The target is an SCP domain-containing protein from Lymnaea stagnalis.

Target sequence: MHYYAALVLIVITGLTTAALPDQAKKMFLSKHNKARDVAHVPHLAWSAALETYARNWGHKCLWKHSKGPYGENIYSSSHKTNELETLARSATDMWLAEKPRGIHYVNMVRKAYKHVGCAIVHCSNAHLNNFVICDYSG

Starting minibinder sequence: MKIKINFGGEEIEIESDSVEEAIKKPEKNSPVVKQEVLLEGETLEEKKENVKEFIKAELKVLKKKGVKQAVFVVTDLNTGEESEVFVKL

A model of the two together, with the target as the first chain:
Amino acid sequence: MHYYAALVLIVITGLTTAALPDQAKKMFLSKHNKARDVAHVPHLAWSAALETYARNWGHKCLWKHSKGPYGENIYSSSHKTNELETLARSATDMWLAEKPRGIHYVNMVRKAYKHVGCAIVHCSNAHLNNFVICDYSG
Amino acid sequence: MKIKINFGGEEIEIESDSVEEAIKKPEKNSPVVKQEVLLEGETLEEKKENVKEFIKAELKVLKKKGVKQAVFVVTDLNTGEESEVFVKL
């Protein structure tokens, strides 16, 4: 009697960071759209394309703007954590603190924008352990 | 507490009840939040007032969240001038 043991080897090499978990995505959207209600402008819809763009930029692990065709907000902290919903709340609260004239707040409530996509990337270099990027398009 | 930043060739003074100490660099064993302050399209006088207002407001948020150290990177988008200020809260 021959037994064949099927060894399933799951090779996780070269994989990029997974999509943002629902709780963090909902936190980003809720903070934006609550602020937009106060500003009397329409809600943003989530864009997976903008999320992918933000993630790809974030993986460069540079404290810089991507200089692409999108509005963009960045934030980071060096906390050793994977509480992604809390990071989304913290980043958006910092951006909202600039109300009414700061560029980060203006990006969050700009009427011409219809879409947002964000990423949180864990970088090993200083101060970027949690690199948060949101991108916006009309 | 009063913290000082260099901006536009001048030293700008920011008063905040949230800041415990201005520091020259963060302590390595404590987490830090890094936040940018972007200034564009205003006169230099308006940019000075905006940087004070934005940092004051951001310090209140950081203090409320229990953040112990922060760095603000102030960028003048018109000139490209950049400066940093480190604080303990």

All structures and outcomes here are computed rather than measured, with each effect judged by comparing predicted interfaces.

What happens when the starting binder, the initial baseline, changes from E to L at position 36?

Prediction: The edit is strongly disfavored by the calculation and is dropped. On the binder's fourth strand, E36 lies against target W63, H65, I74 and H104 and hydrogen-bonds to both histidines. Leucine cannot make those bonds, which may be why the variant has no reliable modelled placement.

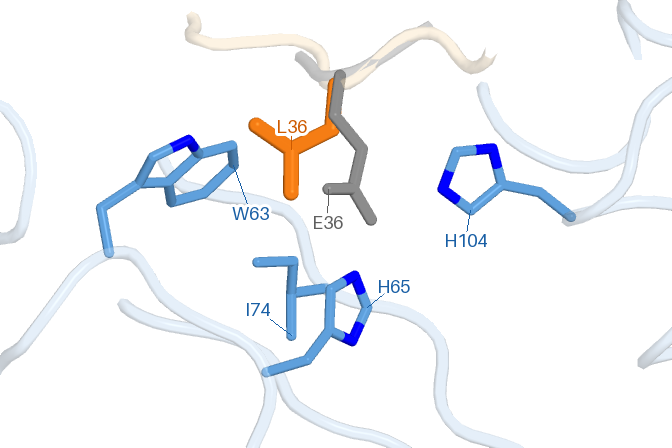
E to L at position 36, overlaid on the earlier pose, with the old side chain gray, the new one orange and target W63, H65, I74 and H104 blue. Here and below, any dashes link polar atoms that lie close in one sampled model; the description keeps to bonds found in a majority of the models.

What about K to E at position 65, on the binder's first helix?

Prediction: The calculation favors it, and it becomes the baseline. K65 forms a salt bridge with target D93, whereas E65 touches and hydrogen-bonds to target S90. The gain comes despite placing an acid near D93, perhaps because lysine's positive charge sits poorly near target R89.

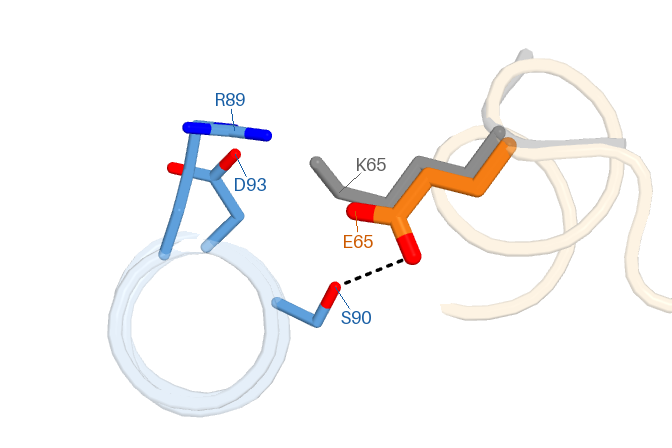
K to E at position 65, with target R89, S90 and D93.

How does E to Y at position 58, on the same helix, fare?

Prediction: This edit is favored and carried forward. Binder E58 touches target M94 but sits near another acid, target E98. Tyrosine rests against both and hydrogen-bonds to E98, plausibly replacing repulsion with attraction. Binder E40, in a loop, also gains contact with target G102 and a hydrogen bond to the I103 backbone, though it now lies near E98.

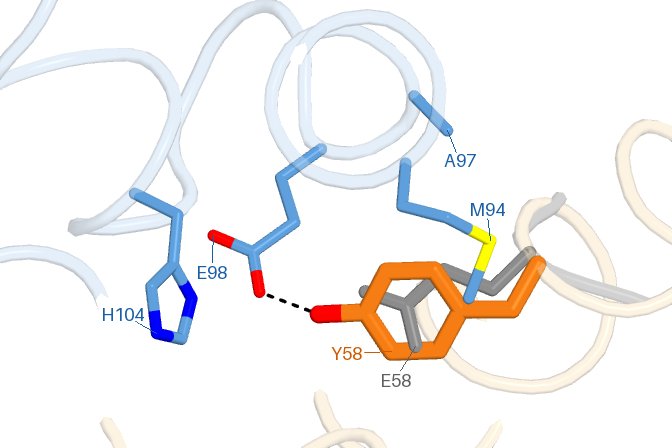
E to Y at position 58, with target M94, A97, E98 and H104.

What follows from combining E to M at position 36, F to V at position 54 and E to D at position 65?

Prediction: The combination is disfavored, so the baseline stays. Binder M36 still touches target W63 and H65 but loses I74, H104 and the histidine hydrogen bonds. The smaller V54, on the first helix, keeps target E98 but loses G102. D65 gives up target S90 and a salt bridge to R89 that E65 makes in the current baseline. Any of these losses could contribute.

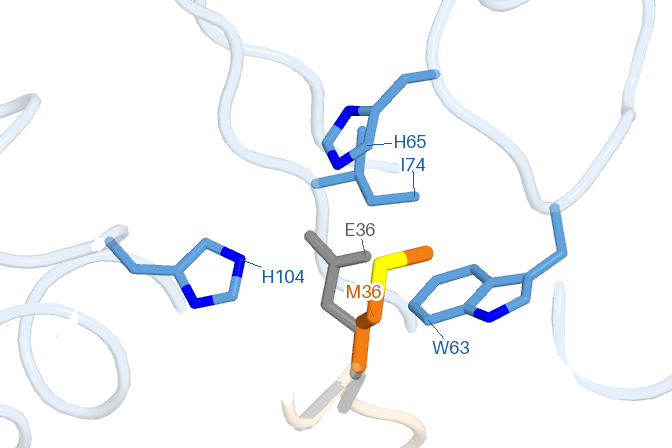
E to M at position 36, with target W63, H65, I74 and H104.

What does Y to H at position 58 do?

Prediction: The calculation rates it about level with the baseline, and tyrosine stays. Histidine keeps the contacts with target M94 and E98, including the hydrogen bond to E98, and adds a bond to the M94 backbone. Either ring, able to donate a hydrogen bond, seems to suit this site.

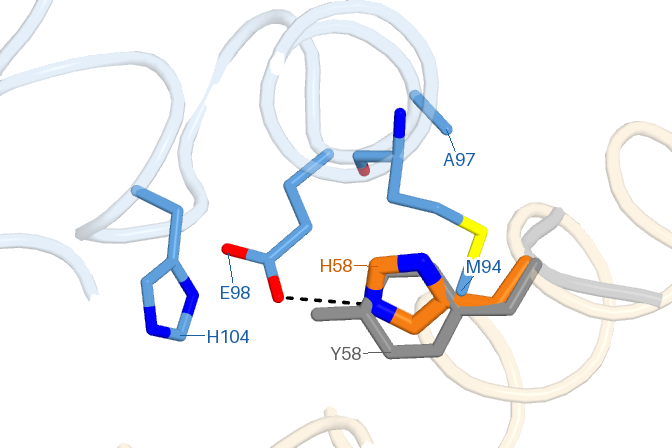
Y to H at position 58, with target M94, A97, E98 and H104.

How does the binder respond to L to V at position 39, N to L at position 50 and F to Q at position 72?

Prediction: Together they are disfavored and set aside. On the first helix, N50 hydrogen-bonds to target R101, which L50 only grazes. Strand positions 39 and 72 make no lasting contact with the target before or after. Changing those hydrophobic residues might unsettle the binder's fold, but the trial cannot separate the causes.

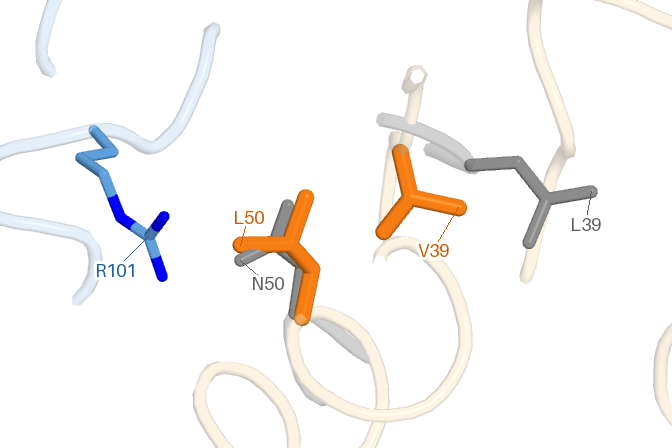
N to L at position 50 and L to V at position 39, with target R101.

What comes of L to M at position 44?

Prediction: The calculation is indifferent, and the baseline stands. Neither side chain at this position on the binder's first helix consistently reaches the target, so exchanging similar hydrophobic residues probably matters little.

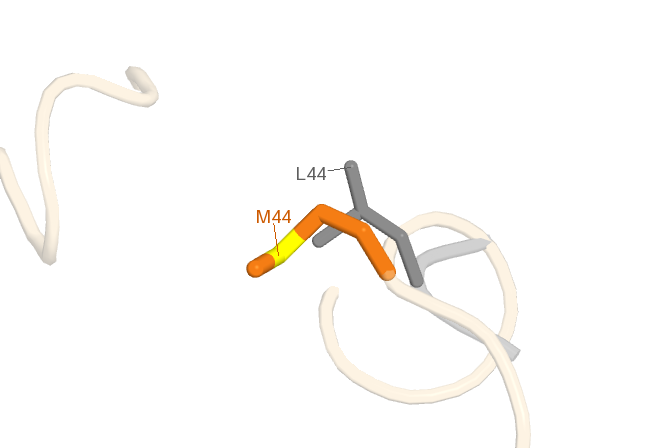
L to M at position 44, with no target residue near enough to draw.

And N to E at position 50?

Prediction: It is neither favored nor disfavored, and is not kept. Glutamate could in principle pair with target R101, but it only brushes that residue, and the hydrogen bond from binder N50 is lost. That bond therefore looks dispensable.

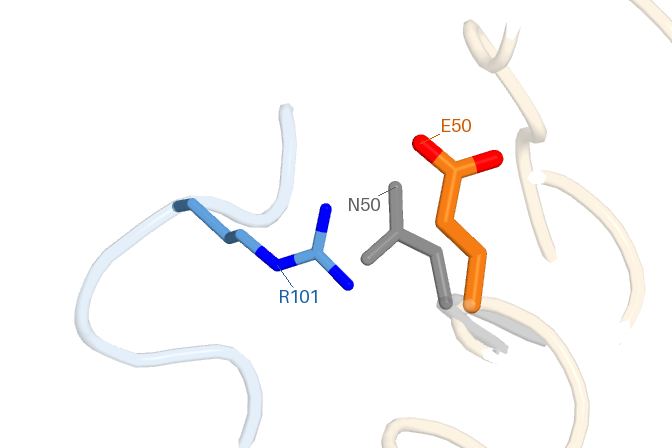
N to E at position 50, with target R101.

What is the effect of E to I at position 65?

Prediction: The result is essentially unchanged, so E65 stays. Isoleucine gives up the salt bridge to target R89 and the hydrogen bond to S90, which it scarcely reaches, but also removes the charge beside D93. These effects may cancel. The earlier gain here may owe more to removing lysine than to adding glutamate.

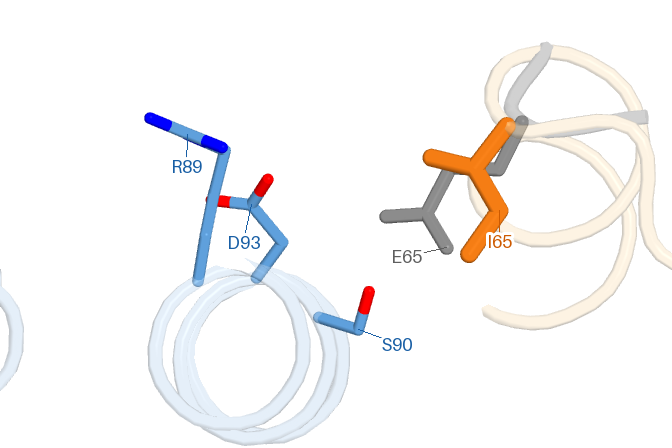
E to I at position 65, with target R89, S90 and D93.

How does S to G at position 30, in a binder loop, turn out?

Prediction: The calculation disfavors it, and serine is retained. Both residues make only glancing contact with target S78, so the contacts do not explain the result. Glycine may loosen the loop leading into the binder's fourth strand.

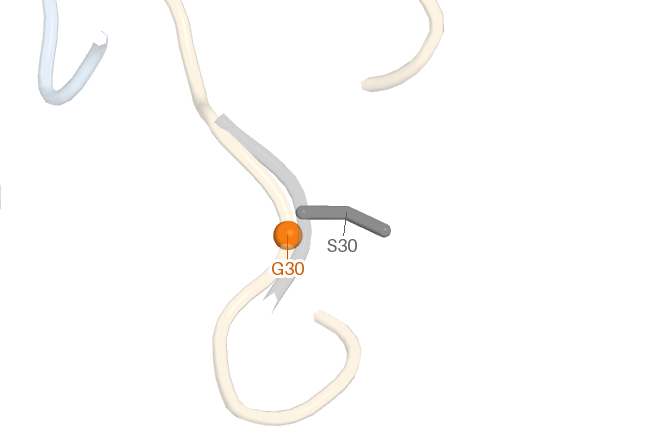
S to G at position 30, with no target residue near enough to draw.

What about E to Q at position 36?

Prediction: The two come out about even, and the baseline keeps glutamate. Binder Q36 preserves the contacts with target W63, H65, I74 and H104, including the hydrogen bonds to the histidines. Set beside the leucine trial, this suggests that the site needs a polar tip of the right reach, with charge optional.

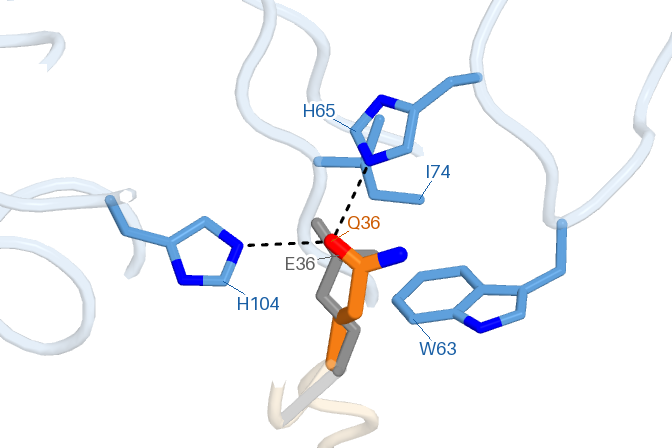
E to Q at position 36, with target W63, H65, I74 and H104.

What happens with L to F at position 38, on the binder's fourth strand?

Prediction: The calculation shows no clear preference, so leucine remains. Both side chains lie against target I103 and H104. The patch apparently accommodates a larger hydrophobic group without rewarding it.

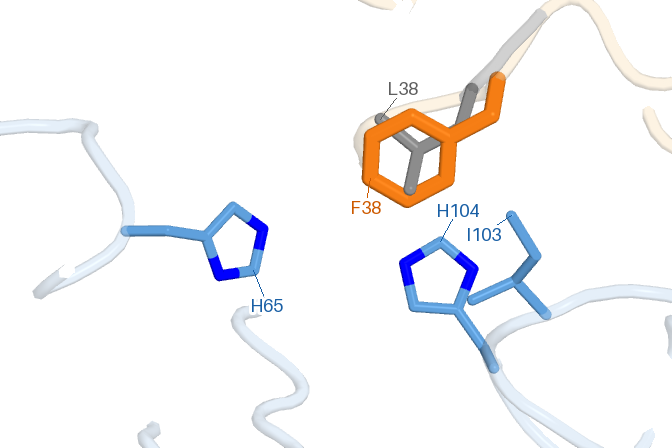
L to F at position 38, with target H65, I103 and H104.

What results from K to F at position 34, E to D at position 65 and F to E at position 86?

Prediction: The set is roughly neutral and is not adopted. Binder F34 keeps contact with target W63, adds H127 and retains the backbone hydrogen bond to S76, which needs no particular side chain. D65 loses target S90 but here keeps the R89 salt bridge. On the sixth strand, E86 loses the faint contact F86 has with target H127. Small gains and losses may offset one another.

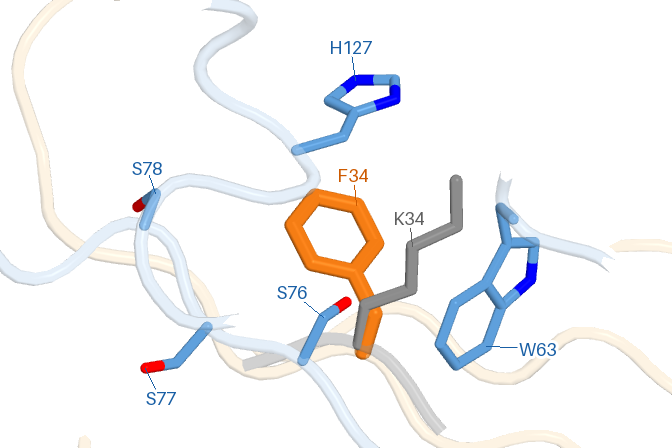
K to F at position 34, with target W63, S76, S77, S78 and H127.

How do L to Y at position 38, E to F at position 40 and Y to I at position 58 fare together?

Prediction: They are heavily disfavored and discarded. Binder Y38 keeps target I103 and H104 and adds a hydrogen bond to H65. F40 trades target G102 and I103, including the bond to the I103 backbone, for contact with R101. I58 hardly reaches target M94, A97 or E98 and cannot hydrogen-bond to E98. Losing the ring at 58 is a plausible cause, though it is not isolated.

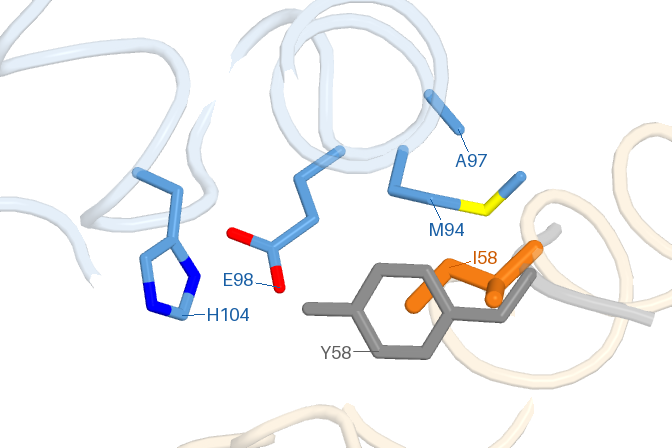
Y to I at position 58, with target M94, A97, E98 and H104.

What about E to V at position 36, L to I at position 38 and E to L at position 53?

Prediction: The calculation disfavors this by a wide margin, and the baseline holds. Binder V36 retains only target W63, while I38 leaves I103 and H104 and just skims H65. On the first helix, L53 touches target R101 but loses the salt bridge. Binder residues 31 to 33 also lose contacts with target H79, S78 and Y75, suggesting that the strand is displaced. No single edit can be blamed.

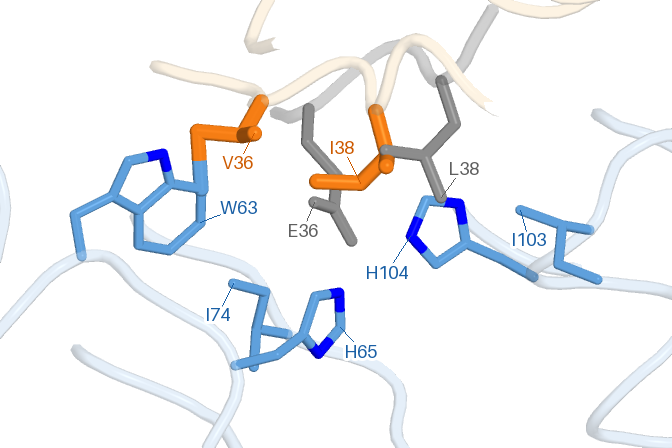
E to V at position 36 and L to I at position 38, with target W63, H65, I74, I103 and H104.

What follows from N to L at position 50, Y to H at position 58 and V to I at position 71?

Prediction: The trio is favored by the calculation and becomes the baseline. Binder L50 gives up the hydrogen bond to target R101. H58 keeps target M94 and E98 and adds a bond to the M94 backbone. On the fifth strand, I71 reaches target H127, which the shorter valine does not steadily touch. Binder E40 loses its bond to target I103 but also its proximity to E98. Since H58 alone is neutral, the new H127 contact is a reasonable explanation, but L50 or the combination could be responsible.

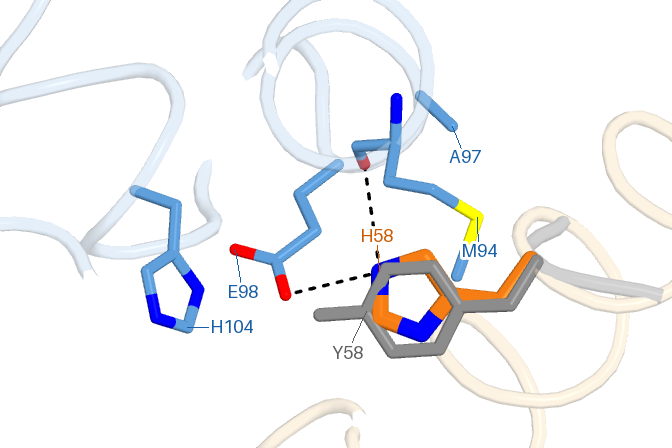
Y to H at position 58, with target M94, A97, E98 and H104.

What does A to V at position 57, on the binder's first helix, do?

Prediction: It makes no appreciable difference, and alanine stays. Both residues rest against target A97, so the extra bulk seems to fit without adding anything useful.

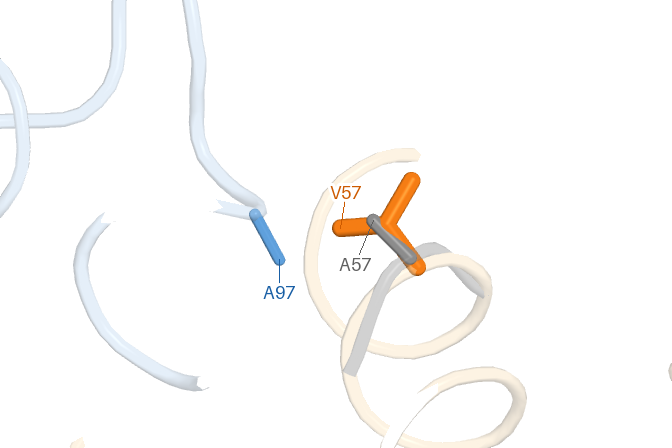
A to V at position 57, with target A97.

The best design overall is this baseline, which carries N to L at position 50, E to H at position 58, K to E at position 65 and V to I at position 71. The calculation strongly favors it over the start and models its interface with confidence.

Final sequence: MKIKINFGGEEIEIESDSVEEAIKKPEKNSPVVKQEVLLEGETLEEKKELVKEFIKAHLKVLKKEGVKQAIFVVTDLNTGEESEVFVKL

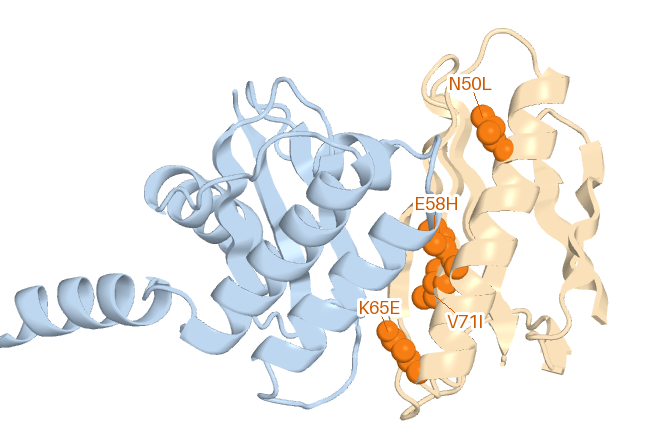
The final complex, with the target pale blue, the binder pale orange and side chains that differ from the start as orange spheres.

For this target, the predictions favor a binder strand whose backbone bonds to target S76 and S78, together with a helix along target S90 to G102. On the strand, position 36 prefers glutamate or glutamine, which hydrogen-bond to target H65 and H104. Position 38 accepts leucine or phenylalanine against target I103 and H104.

On the helix, position 58 does best with tyrosine or histidine, covering target M94 and bonding to E98. Position 65 does better with glutamate than lysine, and isoleucine serves about as well as glutamate. The best design also keeps binder E53 paired with target R101, F54 against target E98 and G102, and V61 and L62 against target M94, while its I71 reaches target H127. None of these is tested alone.

The predictions argue against leucine at binder position 36, glutamate at 58, lysine at 65 and glycine at 30. Methionine or valine at 36 and isoleucine at 38 or 58 also warrant caution, though they appear only within disfavored combinations.